Designing a minibinder for urease subunit beta

An exposed strand asks for backbone hydrogen bonds, aromatic rings ask for nonpolar cover, and charged side chains need water or a partner. This site on urease subunit beta from Synechococcus sp. presents all three to an 80-residue minibinder. The structures and the effects of all mutations are computed, not measured.

Target sequence: MAPLIPGELIPEPGELELNAGRPVTTISVANGGDRPVQVGSHFHFAEANAALQFDRDAARGQRLDIPAGTAIRFEPGDHRDVNLIPFAGHRRVIGFNGRINGPIDA

Starting binder: GKYAVSIIKEPELLKLGAVVVTLEEVDENGDINQPGQILVDVKSKKERRKLRKWIKEKAKDVTEEELDEVDEILEEIANQ

Predicted structure:
Amino acid sequence: MAPLIPGELIPEPGELELNAGRPVTTISVANGGDRPVQVGSHFHFAEANAALQFDRDAARGQRLDIPAGTAIRFEPGDHRDVNLIPFAGHRRVIGFNGRINGPIDA
Amino acid sequence: GKYAVSIIKEPELLKLGAVVVTLEEVDENGDINQPGQILVDVKSKKERRKLRKWIKEKAKDVTEEELDEVDEILEEIANQ
């Protein structure tokens, strides 16, 4: 079996089964700002700091493919590829200052 | 201060009773920063209190009412 033959000849059996429902998207990310930007594993990557330059449409609905609770730090001038995977769960957002549109009553 | 908390219910972590909580800030330039992210055991009152203190330290002007809302959601998840 050749190690570089495309298609059905690549798999480690268990690993392919575990990844079947999670396509990996690889994108290039550059930090065009003057300060470090850190992005955590479960942050919606398309919403990352505007100083990060990347294809935001490609990142929609996705997070970094890194261990839960970890992060990647993008130093100023960094340009690197990252792997993204679709969110495998639900996100609930609580905005702290966006609640002014009405009082919270008992 | 313009802050938001995101609570992420990823199935693999939820089987272990855990969620990821992110804190996001929109700074004075309109840029989104992520001052932190933490893994929280939703059934541990000690960890929920630790999370509450952590948010208060990181998010300026967060109210007790807003912190209560976060904890209410964690309690809902713990009771699923």
């Amino acid at each position: 079996m050749a190690p570089l033959i495309p298609g059905e000849l690549i798999p480690e059996p268990g690993e392919l089964e575990l990844n079947a429902g999670r396509p990996v998207t690889t994108i290039s990310v550059a930090n065009g700002g003057d300060r470090p930007v850190q992005v955590g594993s479960h942050f919606h990557f398309a919403e990352a700091n505007a100083a990060l330059q990347f294809d935001r449409d490609a990142a929609r609905g996705q997070r970094l493919d890194i261990p839960a609770g970890t992060a990647i730090r993008f130093e100023p001038g960094d340009h690197r590829d990252v792997n993204l995977i679709p969110f495998a769960g639900h996100r609930r957002v609580i905005g702290f200052n966006g609640r002014i549109n009405g009082p919270i009553d008992a | 201060g313009k802050y938001a908390v995101s609570i992420i219910k990823e199935p693999e972590l939820l089987k272990l009773g855990a969620v990821v909580v992110t804190l996001e800030e929109v700074d004075e330039n309109g840029d989104i920063n992520q001052p932190g992210q933490i893994l929280v055991d939703v059934k541990s009152k000690k960890e929920r209190r630790k999370l509450r203190k952590w948010i208060k330290e990181k998010a300026k002007d967060v109210t007790e009412e807003e912190l209560d809302e976060v904890d209410e959601i964690l309690e809902e998840i713990a009771n699923q």

The binder's first strand pairs with the target's backbone from His90 to Phe96, while its other strands meet the region around target His42 and Phe43. Every mutation is made in the binder, and each mutant is compared with the reference, the best design so far.

How would Ser6→Ile, Ile8→Thr and Gln34→Phe change the interaction with the target? They are predicted to strengthen it, and this mutant becomes the reference. In the first strand, Ile6 gives up serine's hydrogen bond to target Arg91 but reaches Val93, while Thr8 keeps target His42 and Arg91 and loses Phe87. Loop residue Phe34 trades a hydrogen bond to target Gly40 for broader packing across Gln38, Val39, Gly40 and Phe43. The added nonpolar contact may outweigh the lost bonds, though no single mutation can be credited.

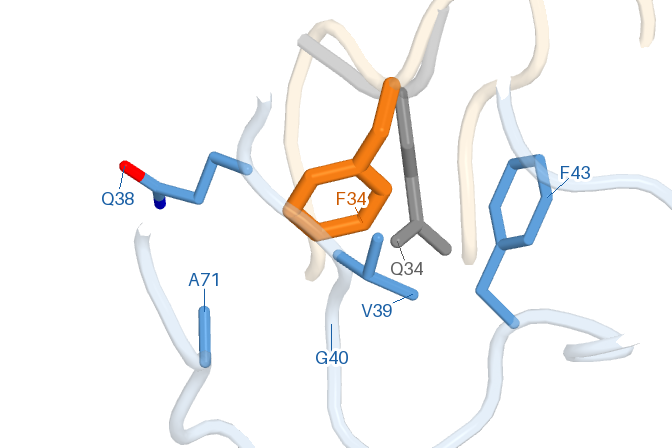
Gln34→Phe near target Gln38, Val39, Gly40 and Phe43, with the old binder overlaid on the new pose, the old side chain gray, the new orange and the target blue. Only one of the repeated predictions is pictured each time, with dashes for its possible hydrogen bonds; the description keeps to bonds found in a majority of the models.

Does Ala4→Ile leave binding unchanged? No, predicted binding goes down. This first-strand alanine rests against target Arg99, whereas isoleucine only grazes Val93, Ile94, Gly95 and Ile100. Binder Thr22 and Phe34 also lose target Phe43, suggesting that bulk here disturbs the fit farther away.

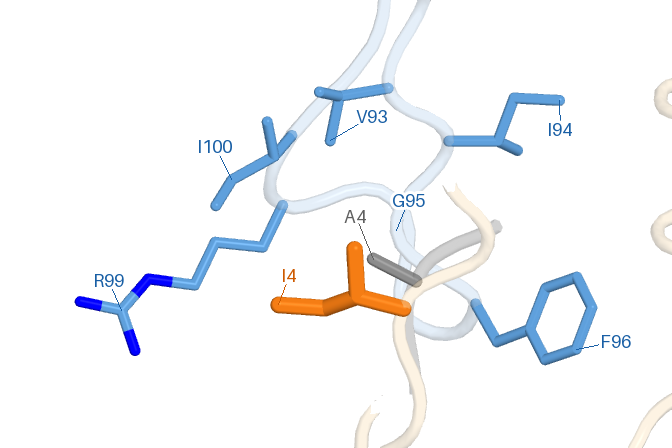
Ala4→Ile beside target Val93 to Phe96, Arg99 and Ile100.

Do Leu39→Trp and Val40→Trp make the binder stick better? No, they make predicted binding far worse. In the fourth strand, Leu39 lies against target Ala68, and Val40 has no consistent target partner. The mutant cannot be placed reliably, perhaps because two large rings crowd the interface or the binder's own fold.

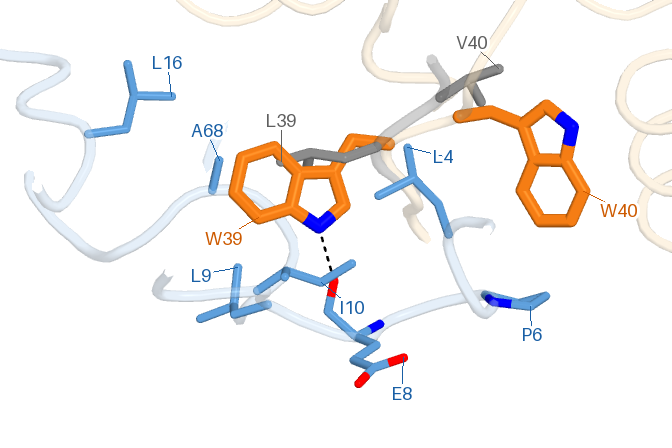
Leu39→Trp and Val40→Trp with nearby target residues, including Leu9, Leu16 and Ala68.

What would you expect from Leu13→Asn? Expect roughly unchanged binding, so the reference stays. Leucine in the first helix touches target Leu16, while the polar asparagine only brushes His42 and Ala68. Contacts come and go elsewhere, and the leucine's packing appears dispensable.

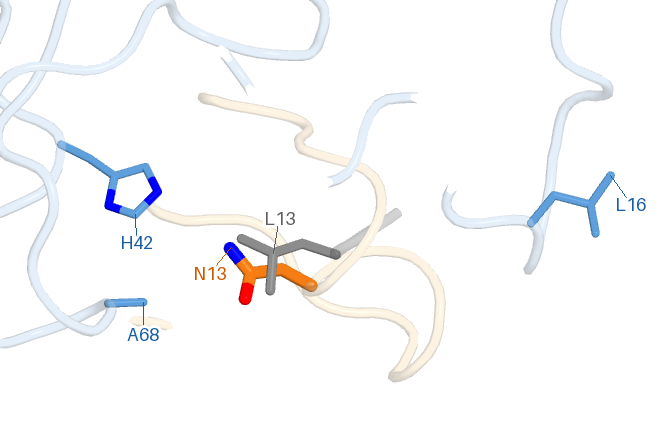
Leu13→Asn near target Leu16, His42 and Ala68.

Would you estimate that Pro11→Ile, Asp41→His and Glu66→Ile improve, impair or maintain binding? They likely maintain predicted binding and are not kept. Ile11 in the first helix replaces proline's packing against target Ala88 and Gly89 with a Leu18 contact and a backbone bond to Ala88. Position 41 in the fourth strand hardly engages the target either way. Ile66 in the third helix keeps target Phe96 and touches Asn97 instead of hydrogen bonding to it. These exchanges may cancel out.

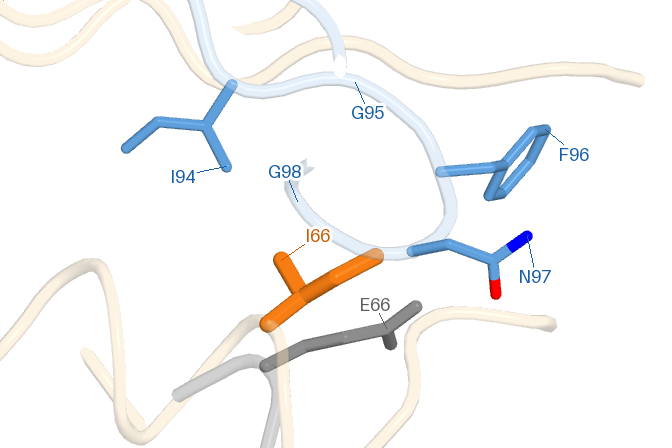
Glu66→Ile beside target Ile94 to Gly98.

How would Tyr3→Phe change the interaction? It likely wouldn't change the modelled binding, and tyrosine stays. Both residues pair with the backbone of target Phe96 and pack against that residue, so the tyrosine hydroxyl seems to add little at this end of the first strand.

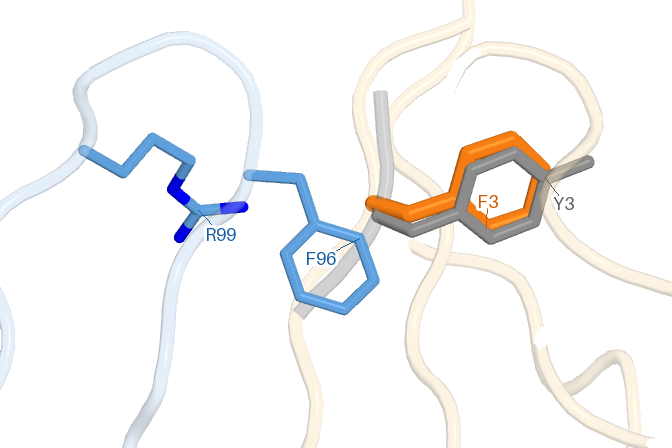
Tyr3→Phe near target Phe96 and Arg99.

Does Ile32→Thr leave binding unchanged? No, predicted binding falls sharply. Ile32 in the third strand covers target Phe43 and hydrogen bonds through its backbone to Asn49. With threonine, no dependable bound arrangement emerges. A shorter, more polar side chain may offer the target's ring too little hydrocarbon.

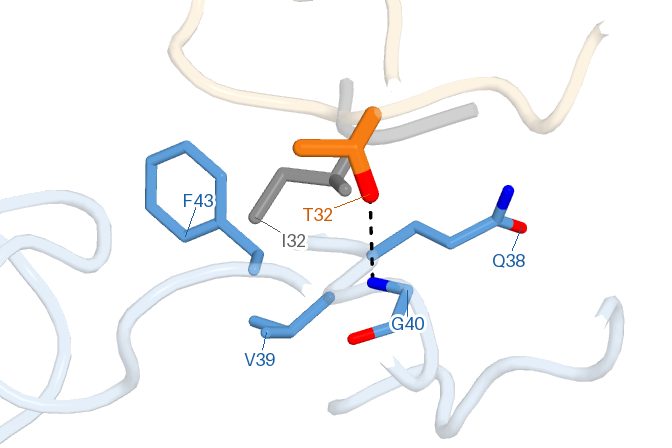
Ile32→Thr near target Gln38 to Gly40 and Phe43, with the old binder overlaid on the new pose.

Does Ile7→Phe make the binder stick better? No, computed binding is far worse. Ile7 sits within the paired strand, bonding to the backbone of target Arg92 and leaning on Ile94. The mutant's placement is uncertain, but a rigid ring plausibly fails to fit where the branched isoleucine does.

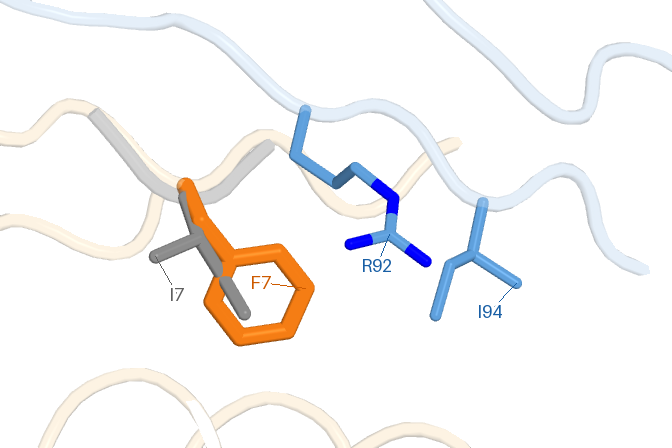
Ile7→Phe beside target Arg92 and Ile94.

What would you expect if Ala4→Val, Asp61→His and Val62→Tyr were applied together? Expect slightly weaker binding. Val4 loses alanine's contact with target Arg99 and only skims Val93 to Phe96. In a binder loop, position 61 remains marginal and Tyr62 meets target Phe96 as valine does. The binder shifts, and its Thr22 loses target Phe43, but the cause cannot be assigned to one mutation.

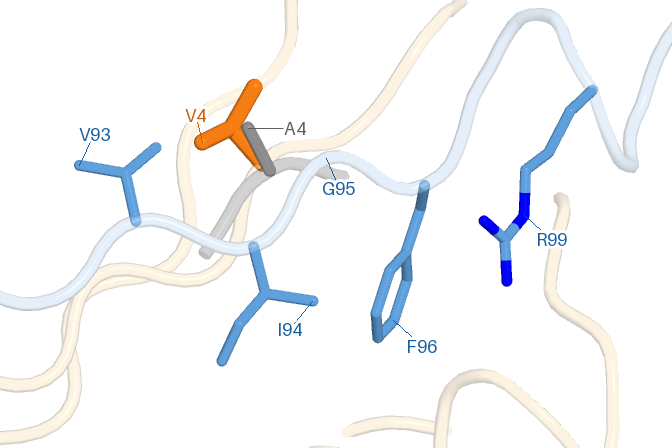
Ala4→Val beside target Val93 to Phe96 and Arg99.

Do Lys9→Thr and Val70→Tyr improve, impair or maintain binding? They probably impair predicted binding, though some doubt remains. Thr9 preserves the strand's backbone pairing with target His90 and adds another hydrogen bond there. In the third helix, Tyr70 contacts target Ile94 and Gly95 in place of Ile94 and Phe96. The binder moves and its Tyr3 no longer pairs with target Phe96, which may loosen that end of the strand.

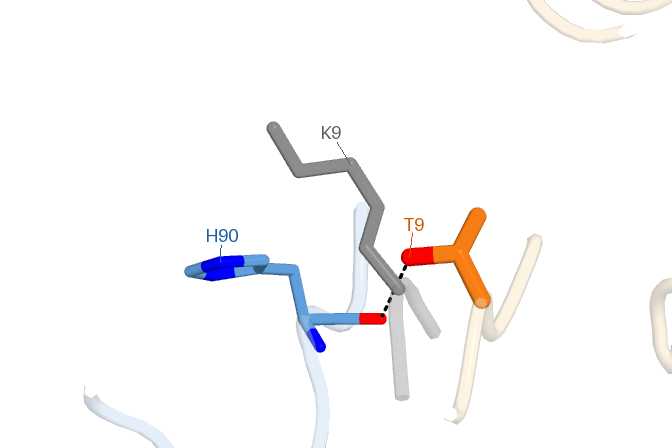
Lys9→Thr beside target His90.

How would Lys2→Arg and Lys9→Met change the interaction? They are predicted to strengthen it greatly, and both enter the reference. Near the binder's amino terminus, Arg2 loses lysine's contact with target Arg99 and scarcely reaches Asn97. Met9 retains the backbone bond to target His90 and adds packing against His90 and Arg92. Replacing a positive charge with a flexible nonpolar chain beside target arginines is a plausible explanation, although the two mutations are not separated.

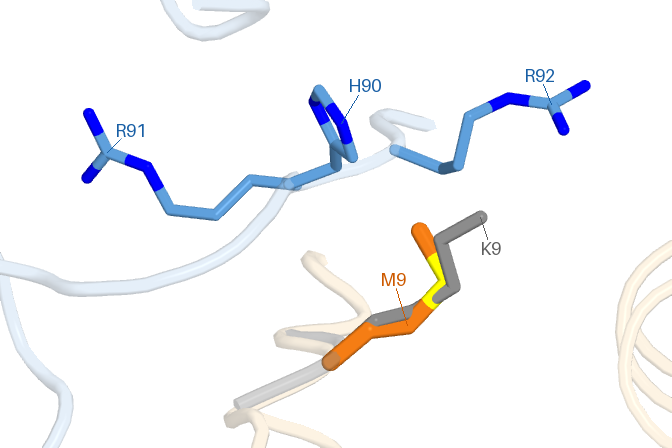
Lys9→Met beside target His90, Arg91 and Arg92.

Do Met9→Ile, Val26→Asp and Glu66→Ile leave binding unchanged? Yes, predicted binding is about the same, and the reference stands. Ile9 holds target His90 but loses Arg92. Asp26 in the second strand turns a faint contact with target Arg99 into a salt bridge, and Ile66 exchanges the hydrogen bond to target Asn97 for packing against Ile94. Either each change matters little, or gains offset losses.

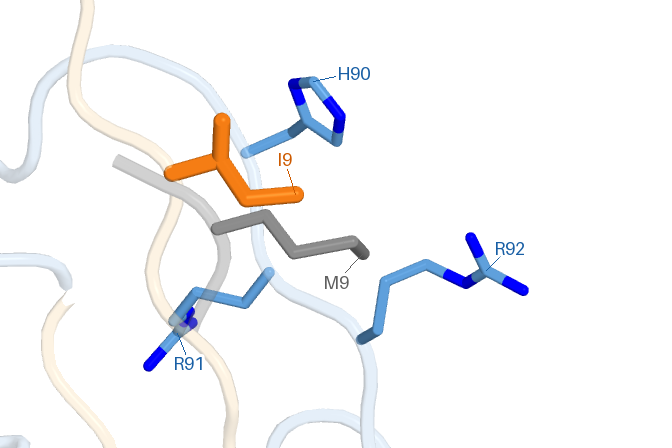
Met9→Ile beside target His90, Arg91 and Arg92.

Does Val26→Trp make the binder stick better? No, modelled binding stays roughly level, so valine remains. Where valine hardly reaches target Arg99, tryptophan lies against Phe96. However, binder Tyr3 loses both its pairing and its packing with that same residue, so the new contact may merely replace old ones.

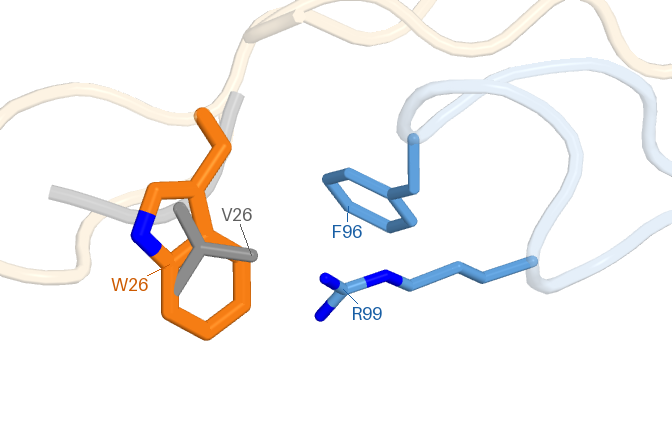
Val26→Trp near target Phe96 and Arg99.

What would you expect from Ile32→Lys? Expect stronger binding, which makes this mutant the reference. Isoleucine at this stage touches target Phe43 and Glu47. Lysine keeps both contacts and adds a salt bridge to Glu47. Its long hydrocarbon stem apparently supplies the cover that threonine cannot, while its charged tip complements the acid.

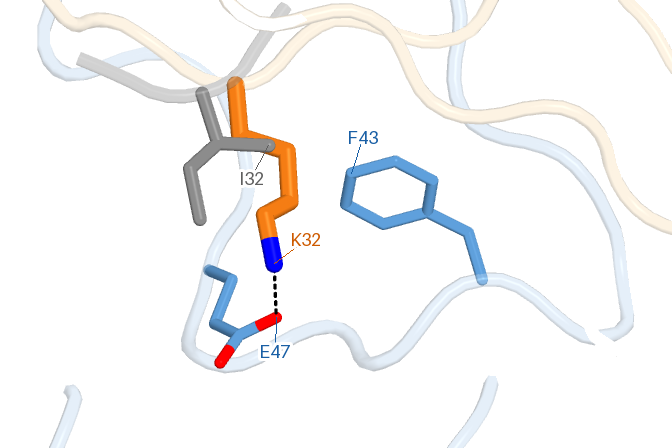
Ile32→Lys beside target Phe43 and Glu47.

Would Ala4→Thr, Phe34→Ile and Ala59→Tyr improve, impair or maintain binding? They are predicted to impair it severely, leaving no trustworthy model of the complex. In the reference, Ala4 lightly touches the target strand, Phe34 spans target Gln38 to Gly40 and Phe43, and loop residue Ala59 meets target Phe96. Removing the broad ring or enlarging either alanine could be responsible.

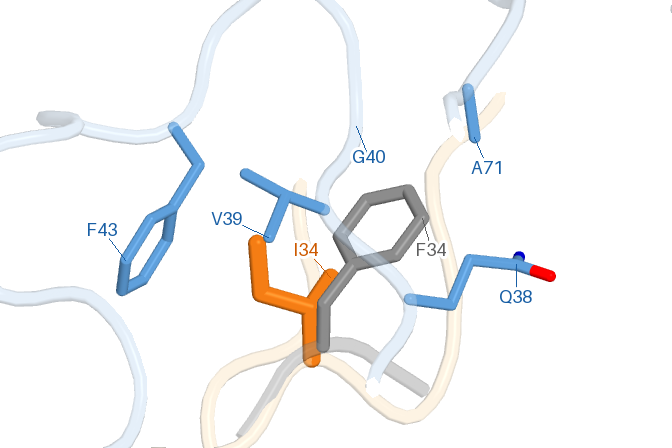
Phe34→Ile near target Gln38 to Gly40, Phe43 and Ala71.

How would Ala4→Phe, Glu10→Asn and Lys32→Ile change the interaction? They would greatly weaken predicted binding, and the mutant's position is unresolved. Loop residue Glu10 forms salt bridges with target Arg22 and Arg63 and hydrogen bonds to His42. Neutral asparagine cannot make those bridges, and Ile32 cannot make the one to target Glu47. Lost charge pairing and bulk at binder position 4 may both contribute.

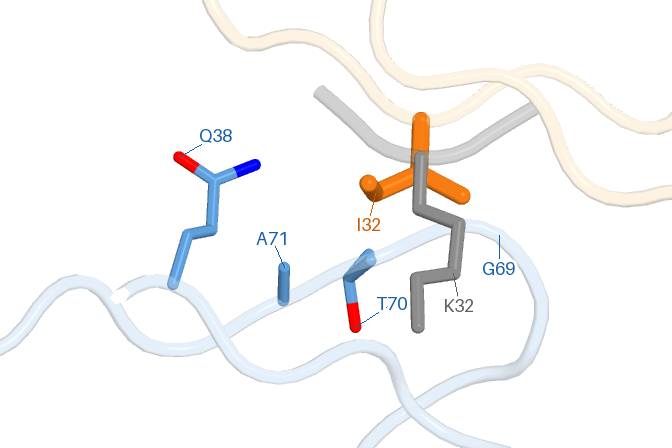
Lys32→Ile near target Gln38 and Gly69 to Ala71, with the old binder overlaid on the new pose.

Do Met9→Val, Ile38→Pro and Leu39→Ile leave binding unchanged? No, computed binding drops steeply. Val9 keeps target His90 but lacks methionine's reach to Arg91 and Arg92. Ile39 still meets target Ala68, and binder position 38 has no lasting target contact before or after. Proline lacks a backbone amide hydrogen, however, so a distorted fourth strand is as plausible a cause as the lost packing.

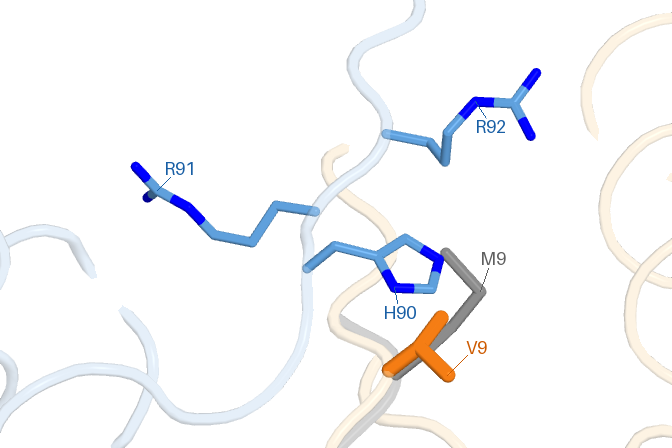
Met9→Val beside target His90, Arg91 and Arg92.

Does Ala4→Leu make the binder stick better? No, it makes predicted binding worse. Like alanine, leucine only grazes the target strand, but binder Thr22 and Lys32 lose their packing against target Phe43, and binder Ala59 loses target Phe96. As with isoleucine here, extra bulk seems to unsettle contacts elsewhere.

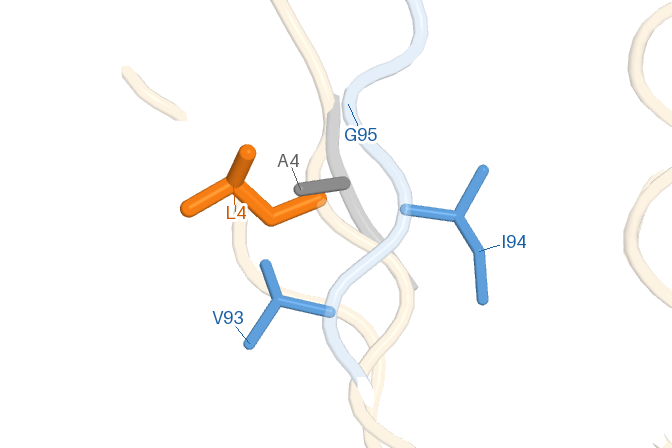
Ala4→Leu near target Val93 to Gly95, with the old binder overlaid on the new pose.

What would you expect from Arg2→Tyr, Glu10→Ser and Pro11→Met? Expect much weaker binding, with no convincing placement on the target. Binder Arg2 is peripheral, but Glu10 pairs with target Arg22 and Arg63, and Pro11 fits against target Ala88 and Gly89. Both mutants lacking Glu10 fare badly, which points toward its charge without isolating it.

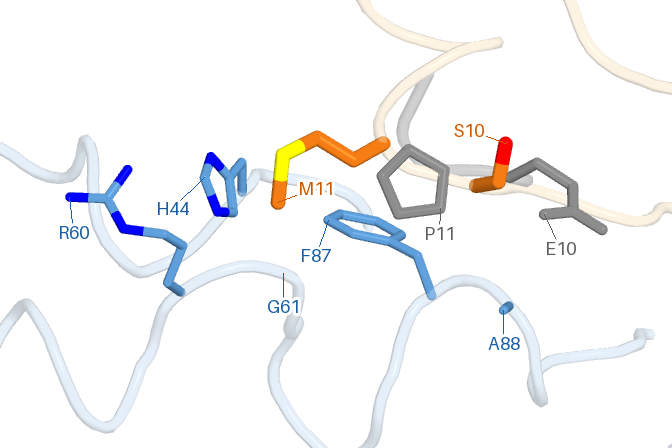
Pro11→Met and Glu10→Ser near target His44, Arg60, Phe87 and Ala88, with the old binder overlaid on the new pose.

The best design overall is the reference established by Ile32→Lys, which also carries Lys2→Arg, Ser6→Ile, Ile8→Thr, Lys9→Met and Gln34→Phe. Its interface is confidently modelled, and its predicted binding is far better than that of the starting binder.

Final binder: GRYAVIITMEPELLKLGAVVVTLEEVDENGDKNFPGQILVDVKSKKERRKLRKWIKEKAKDVTEEELDEVDEILEEIANQ

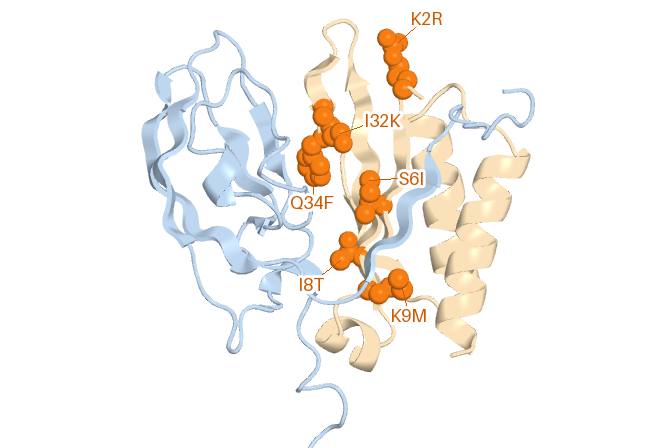
The final complex, with the target pale blue, the binder pale orange and the side chains that differ from the start as orange spheres.

Against this target, the predictions favor a strand whose positions 3, 5, 7 and 9 pair with the backbone of target Phe96, Ile94, Arg92 and His90. Tyrosine or phenylalanine serves at binder position 3, alanine is preferred at 4 and isoleucine at 7, and a nonpolar chain such as methionine appears to suit 9. Binder Ile55, Ala59, Val62 and Val70 add nonpolar cover around target Phe96.

The predictions also favor covering target Phe43, with a ring at binder position 34 and a lysine at 32 that also reaches target Glu47. An acid at binder position 10 complements target Arg22 and Arg63. The support for binder positions 9, 10 and 34 comes only from combined mutations, so it is less certain. The changes to avoid are bulk at 4, phenylalanine at 7, threonine at 32, paired tryptophans at 39 and 40, and possibly proline within the fourth strand.